The target was a putative gamma-glutamylcyclotransferase from Acetobacteraceae, with this sequence: MRVFLYGTLLDPRVLAARAGRHGLRGVPAILPGWRRVALRGQPYPTLLRARCHSVHGLVVTLAGAPLRRLHAYEGAAYRLRPVRLRLSRGRLAALAWIAHPALAAAGSPWRTLP

The starting binder was an antibody Fv, made of a VH and a VL chain: VH: EVQLVQSGAEVKKPGSSVKVSCKASGGTFESLYSSWVRQAPGQGLEWMGGIIPELDFANYAQKFQGRVTITADESTSTAYMELSSLRSEDTAVYYCARLLESGLDVHYSWGQGTLVTVSS VL: NFMLTQPHSVSESPGKTVTISCTRSSGSILREAVYWYQQRPGSAPTTVIYRNDIRPSGVPDRFSGSIDSSSNSASLTISGLKTEDEADYYCQSREEGSMIYVFGGGTKLTVL

A model of the two together, with the target as the first chain:
Amino acid sequence: MRVFLYGTLLDPRVLAARAGRHGLRGVPAILPGWRRVALRGQPYPTLLRARCHSVHGLVVTLAGAPLRRLHAYEGAAYRLRPVRLRLSRGRLAALAWIAHPALAAAGSPWRTLP
Amino acid sequence: EVQLVQSGAEVKKPGSSVKVSCKASGGTFESLYSSWVRQAPGQGLEWMGGIIPELDFANYAQKFQGRVTITADESTSTAYMELSSLRSEDTAVYYCARLLESGLDVHYSWGQGTLVTVSS
Amino acid sequence: NFMLTQPHSVSESPGKTVTISCTRSSGSILREAVYWYQQRPGSAPTTVIYRNDIRPSGVPDRFSGSIDSSSNSASLTISGLKTEDEADYYCQSREEGSMIYVFGGGTKLTVL
């Protein structure tokens, strides 16, 4: 699966540790039509639809045990949802961990962990 | 609104297995997470395990590892918990607790409970 | 590998306010969401607070949740106490970055 990373997993050390796998390479990508916000009750981000906004991140290929370990790290609040990314040379269908909008702190842009 | 209905009470012999069901009704829901919690007579709540149906990914408390299996059937909106090698200490009320989403809302709901009695 | 510690019991008079604490033994209370459940005698639990401070639909606004990082604890506050609030209350959170959950030991609220 192609998965768009936009939060704490952008740090390659965090990604490797939580996936239990080294050498996961990401390709720069942009997700138009969304904004990054804080998740209520955790220091992790989610996405809300937002016209005229975009999110910069990485797309990686994940499957099997690494994918399941990363989902356990994200937790039950997130679901893998289809997104359309923009890369330097075209568009790409991918998935992203996105929480239900009711769980988002809509007025609070997400910043890195304190 | 969301209603979680569990299967009925069971009386079991030591060494046997029990499978409890938990069906969500009252609308169209997507299951984010389904968990199982038990409560022995006069005691507190004990988390047993849970499943993320999207990835068919279950995780269990160490105490129950190897004896419990949690599954989900999304076509019927039903979660299951099977506990094997039953002992008298497994006598408890078993609850499902599920995180469901619909439209504009998220529901964290509990089933009514299922009494499982293990006696010789 | 952590515990959530709650007082065994609390009591207060109708119309007053009570606060039930839930202290996390290791890891930061800020990193993992806290949930609160009410269990009336002979009944299944119901969710009164999820993700630290969110009330489910149908839960009265006199129930509120909060987090205090300095004491590494969560609190459930019930204002305007009613006799129907007499119940056991449990907090819950997870081990950091995993799907392993832990309940607090529970608090019996008596409304005198």

The site took in a helical stretch of the target around His71 and Ala72, a loop through Gly75 and Ala76, and a strand carrying Arg79, Leu80 and Arg81. His100, Leu103 and the loop from Leu39 to Tyr44 also contributed, giving a surface that mixed arginines with small nonpolar patches.

Binder residues are marked VH or VL here, unmarked residues belong to the target, and numbering runs sequentially along each chain. All structures were computed, and every change in binding reflects how a prediction rated the interface, with nothing measured. Each candidate was built from and compared with the best design so far, called the reference.

The first candidate carried VL M99T, and it came out far behind in the prediction. In the reference, VL Met99 of CDR-L3 lay against Ala72, Gly75 and Ala76, whose minimal side chains leave room for a flexible, nonpolar partner. Threonine is shorter and more polar, so it may have covered that patch poorly. The variant could not be placed reliably on the target, which left no new contacts to inspect.

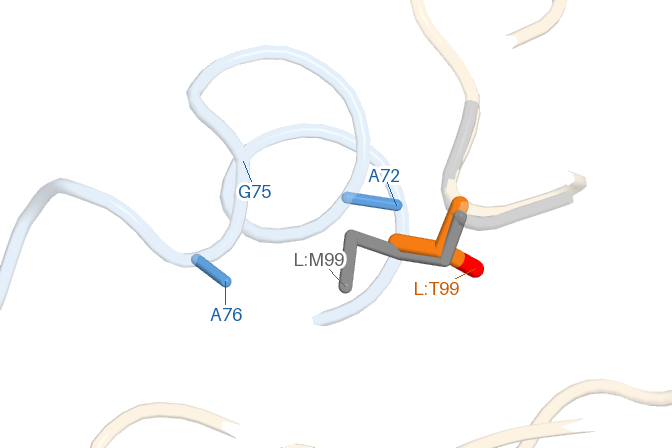
VL M99T is shown with the old side chain in gray, the new one in orange, and target residues Ala72, Gly75 and Ala76 in blue. Here and below, any dashes link polar atoms that lie close in one sampled model; the text goes by what most predictions agree on, which may be fewer bonds.

Next came VL R51G, in CDR-L2, which also fell far behind. VL Arg51 had rested against Leu39, Arg40 and Leu103 while hydrogen bonding to Gln42 and the backbone of Arg40. Glycine has no side chain to do either job, a likely reason that no dependable binding arrangement emerged.

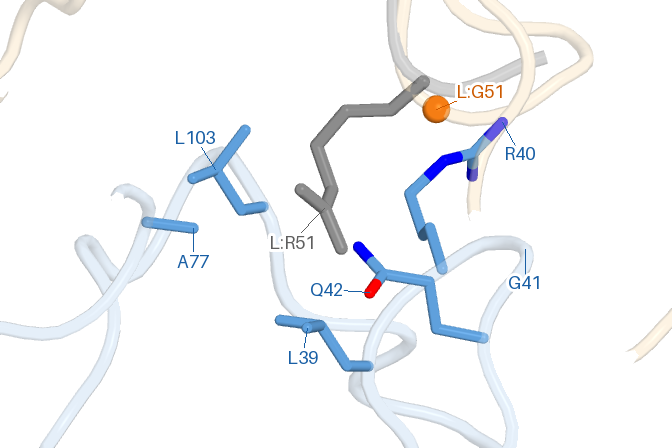
VL R51G is shown with the target's Leu39 to Gln42, Ala77 and Leu103.

With VH E54I, in CDR-H2, the prediction put the candidate far behind the reference. VH Glu54 had lain along Arg79 and Leu80 and made a hydrogen bond to the Leu80 backbone. The new complex was too uncertain to interpret, but an isoleucine side chain cannot make that bond, and it may have left the strand's backbone without a polar partner.

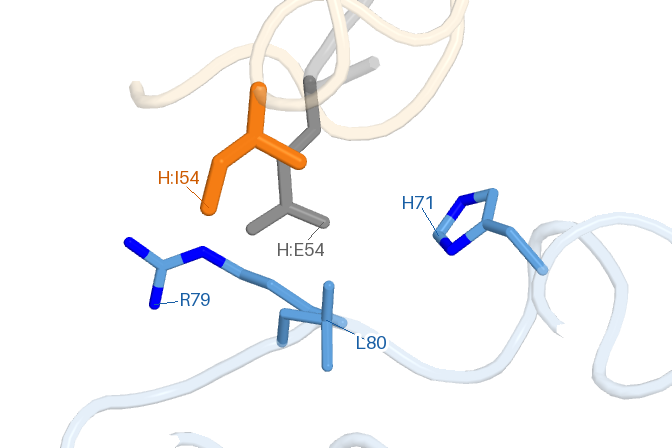
VH E54I is shown beside the target's His71, Arg79 and Leu80.

The replacement VL R31Y, in CDR-L1, trailed by a wide margin. VL Arg31 had simply leaned on Pro43, and the tyrosine variant had no trustworthy placement. That modest contact did not explain so large a drop, although the lost charge or the rigid ring could have mattered.

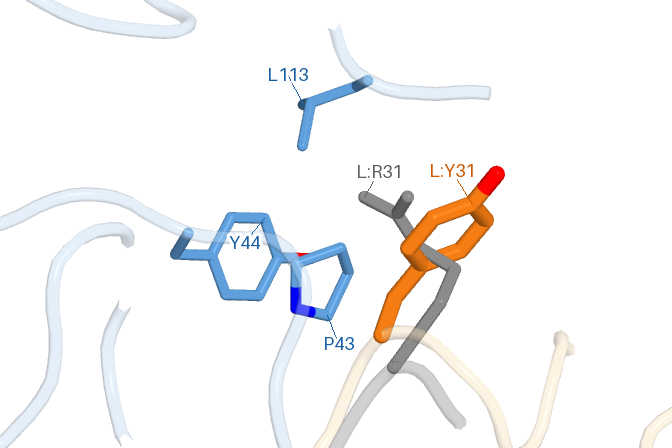
VL R31Y is shown with the target's Pro43, Tyr44 and Leu113.

Another candidate combined VH I52F, VH E101F and VL M99G, and it came out far behind. Before the changes, VH Ile52 had touched His71, while VH Glu101 had formed salt bridges with Arg79 and Arg81 and rested on His100. The replacements added bulk, removed that negative charge and took away the methionine over Ala72, Gly75 and Ala76. No clear complex resulted, and the loss could not be assigned to any one of them.

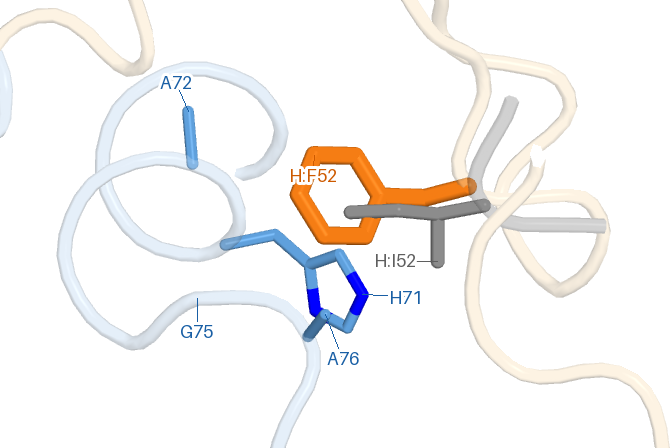
VH I52F is shown near the target's His71, Ala72, Gly75 and Ala76.

Together, VH E101Y, VL R51L and VL M99F likewise landed far behind in the prediction. Tyrosine removed the charge facing Arg79 and Arg81, leucine could not hydrogen bond to the Arg40 loop, and phenylalanine put a stiff ring where methionine had been. Any of these might have contributed to the unresolved binding arrangement. The starting design remained the reference.

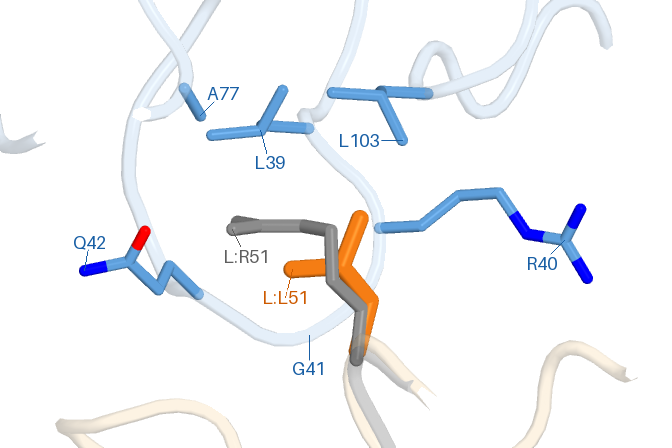
VL R51L, laid onto the earlier design's pose, is shown with the target's Leu39 to Gln42, Ala77 and Leu103.

Then came VH L55V, in CDR-H2, which came out ahead and became the reference. VH Leu55 had contacted His71, whereas valine met both His71 and Arg68. Elsewhere, VH Glu54 now touched His71, VH Leu99 reached Ala76, and the backbone of VH Ser102 hydrogen bonded to His100. The shorter side chain may have let the VH loops settle closer to the target.

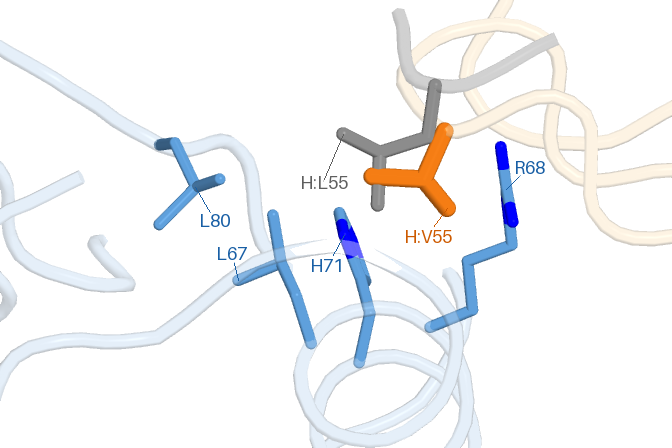
VH L55V is shown among the target's Leu67, Arg68, His71 and Leu80.

On that background, VH E101Y alone came out behind. The tyrosine, in CDR-H3, kept contact with His100 and hydrogen bonded to the backbones of Ala77 and His100. However, the salt bridges to Arg79 and Arg81 disappeared, as did the bond from VH Ser102. The new hydrogen bonds apparently could not make up for losing an acid beside these arginines.

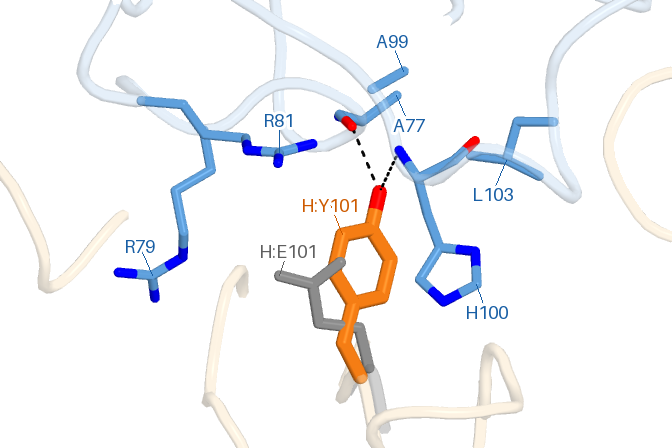
VH E101Y is shown with target residues including Ala77, Arg79, Arg81 and His100.

The candidate with VL M99W finished far behind in the prediction. Methionine had fitted over Ala72, Gly75 and Ala76, but tryptophan yielded no credible fit. Taken with the threonine result, this suggested that the patch was sensitive to size and shape as well as polarity.

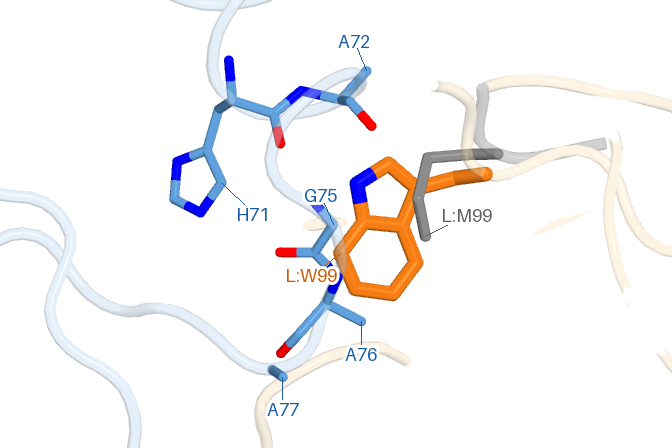
VL M99W, laid onto the earlier design's pose, is shown with the target's His71, Ala72 and Gly75 to Ala77.

In CDR-L1, VL L30R moved ahead of the reference and was carried forward alongside VH L55V. VL Leu30 had only grazed Gln42 and Pro43, and arginine stayed just as peripheral, brushing those residues and Gly41. Meanwhile, the salt bridge between VL Asp53 and Arg40 was lost. These contacts did not account for the predicted gain.

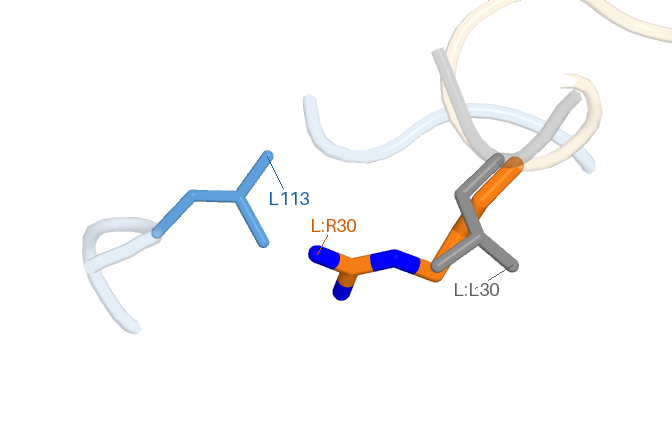
VL L30R is shown with the target's Leu113.

The next candidate brought together VH E30D, VH E54Q and VH D105E, and it came out ahead, so all three entered the reference. VH Asp30 preserved the contact and salt bridge with Arg79, and VH Glu105, like the aspartate before it, only skimmed His100. VH Gln54 still lay against Arg79 and Leu80 and bonded to the Leu80 backbone, but it gave up the His71 contact and the Arg79 salt bridge that glutamate had by then acquired. VH Glu101 also lost its bridge to Arg79. This comparison alone could not say which replacement helped.

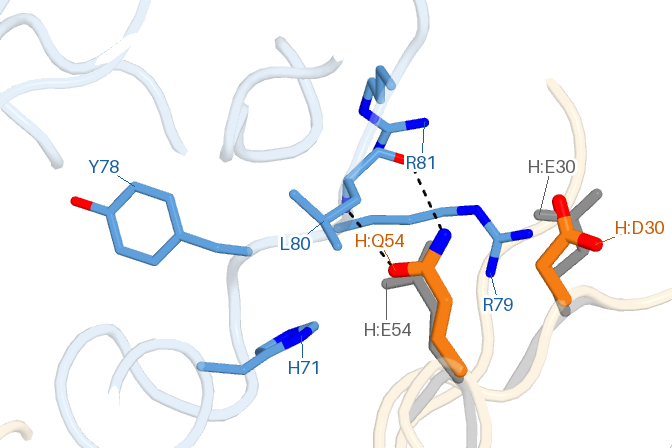
VH E54Q and VH E30D are shown with the target's His71 and Tyr78 to Arg81.

VH V55P left its candidate far behind. In the reference, VH Val55 nestled against Leu67, Arg68 and His71, whereas proline made only a glancing contact with Leu80. VH Asp30 and VH Gln54 stopped packing against Arg79, and the hydrogen bond to the Leu80 backbone broke. In exchange, VH Ile52 reached Gly75, VH Phe57 met His71, and VH Gln54 hydrogen bonded to Arg79. Proline's constrained backbone probably reshaped CDR-H2 into a poorer fit.

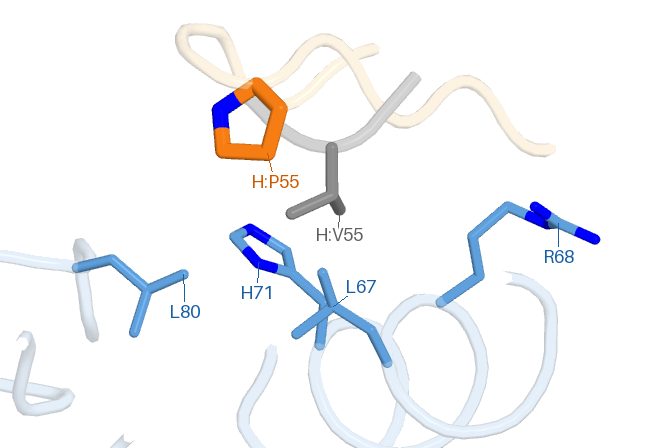
VH V55P is shown among the target's Leu67, Arg68, His71 and Leu80.

In the same loop, VH I52T came out behind in the prediction. Threonine still touched His71, as isoleucine had, but VH Phe57 lost contact with Ala72 and VL Arg51 with Leu39. A smaller, more polar side chain may have supported the surrounding interface less well.

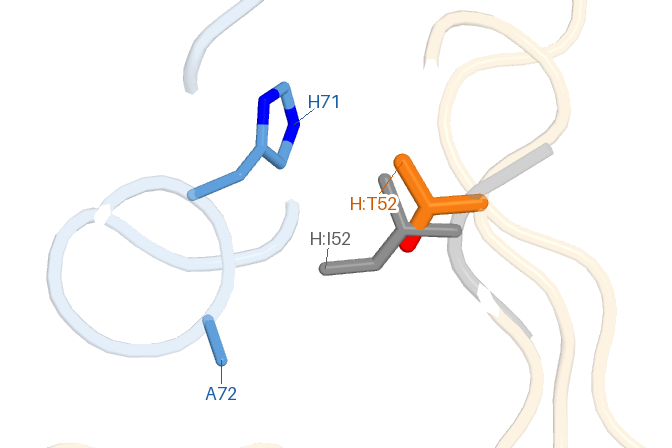
VH I52T is shown beside the target's His71 and Ala72.

With VH I52S, the candidate fell far behind the reference. Serine scarcely reached His71, and packing was lost between VH Gln54 and Arg79 and between VH Val55 and Arg68. The order of isoleucine, then threonine, then serine suggested that this position depended on nonpolar bulk.

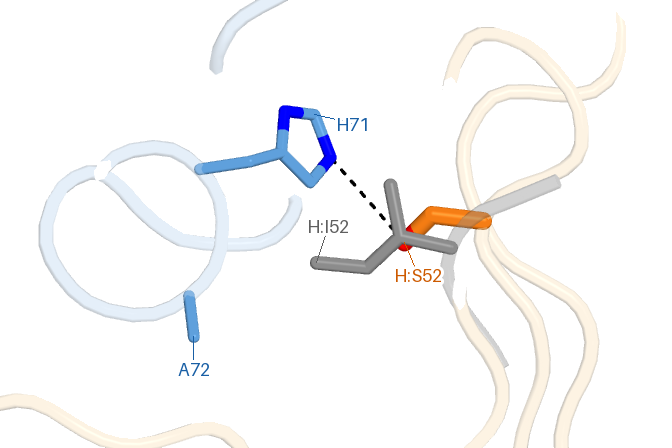
VH I52S is shown beside the target's His71 and Ala72.

The replacement VH Q54E restored the starting residue, and it came out behind. Glutamate kept the bond to the Leu80 backbone, traded packing on Leu80 for His71, and formed a salt bridge with Arg79, as did VH Glu101. This isolated a predicted preference for glutamine in this background, despite the added salt bridges. Glutamine may have sat better along the strand, though the contacts did not settle why.

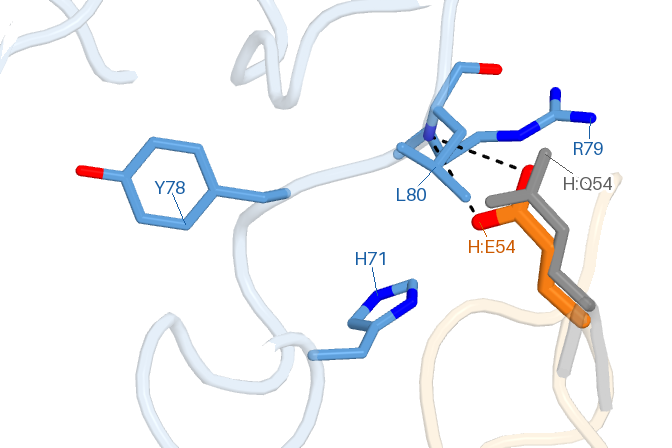
VH Q54E is shown with the target's His71, Tyr78, Arg79 and Leu80.

VL M99I came out about level with the reference and was not carried forward. Isoleucine touched Ala72 but lacked methionine's contacts with Gly75 and Ala76, so covering the whole patch seemed unnecessary here. A medium-sized aliphatic side chain may have been enough, although threonine and tryptophan had been tested on earlier references.

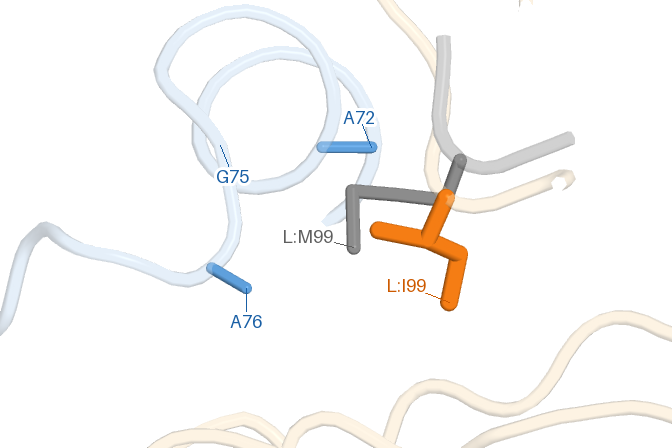
VL M99I is shown with the target's Ala72, Gly75 and Ala76.

The best design overall carried VH E30D, E54Q, L55V and D105E together with VL L30R. It came out far ahead of the start in the prediction, with a confidently modelled interface, and this was its sequence: VH: EVQLVQSGAEVKKPGSSVKVSCKASGGTFDSLYSSWVRQAPGQGLEWMGGIIPQVDFANYAQKFQGRVTITADESTSTAYMELSSLRSEDTAVYYCARLLESGLEVHYSWGQGTLVTVSS VL: NFMLTQPHSVSESPGKTVTISCTRSSGSIRREAVYWYQQRPGSAPTTVIYRNDIRPSGVPDRFSGSIDSSSNSASLTISGLKTEDEADYYCQSREEGSMIYVFGGGTKLTVL

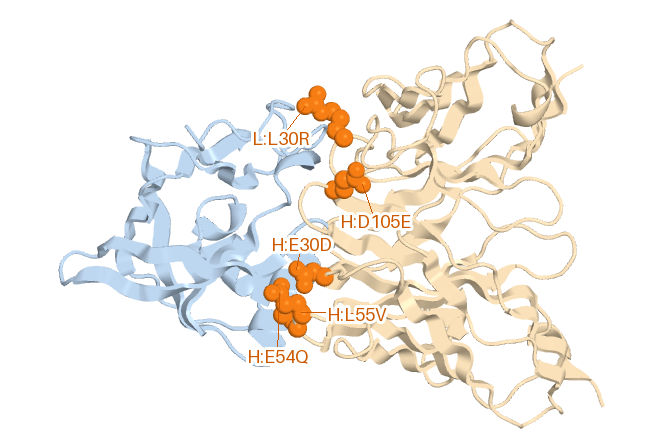
The whole final complex is shown with the target in pale blue, the binder in pale orange, and the side chains that differ from the start as orange spheres.

So what did this target want from a binder? Along its helix and the adjoining loop, the predictions favored nonpolar side chains of the appropriate size: isoleucine at VH 52, valine at VH 55, and methionine or isoleucine at VL 99. Along the strand, they favored a hydrogen bond partner for the Leu80 backbone at VH 54, preferably glutamine, and glutamate at VH 101 facing Arg81, while an acid at VH 30 paired with Arg79. They also favored arginine at VL 51, against Leu39 and Leu103, and at VL 30 and VL 31, where the reasons were less clear. VH Phe57, VH Val106 and VL Arg94 were among the other modelled contacts, but they were never varied.

The replacements to avoid, by these predictions, were small polar residues at VH 52, isoleucine at VH 54, proline at VH 55, tyrosine at VH 101 or VL 31, glycine at VL 51, and threonine or tryptophan at VL 99. Even on this arginine-rich surface, extra salt bridges did not ensure better predicted binding, and the favored design combined close nonpolar packing with hydrogen bonds to the target's backbone.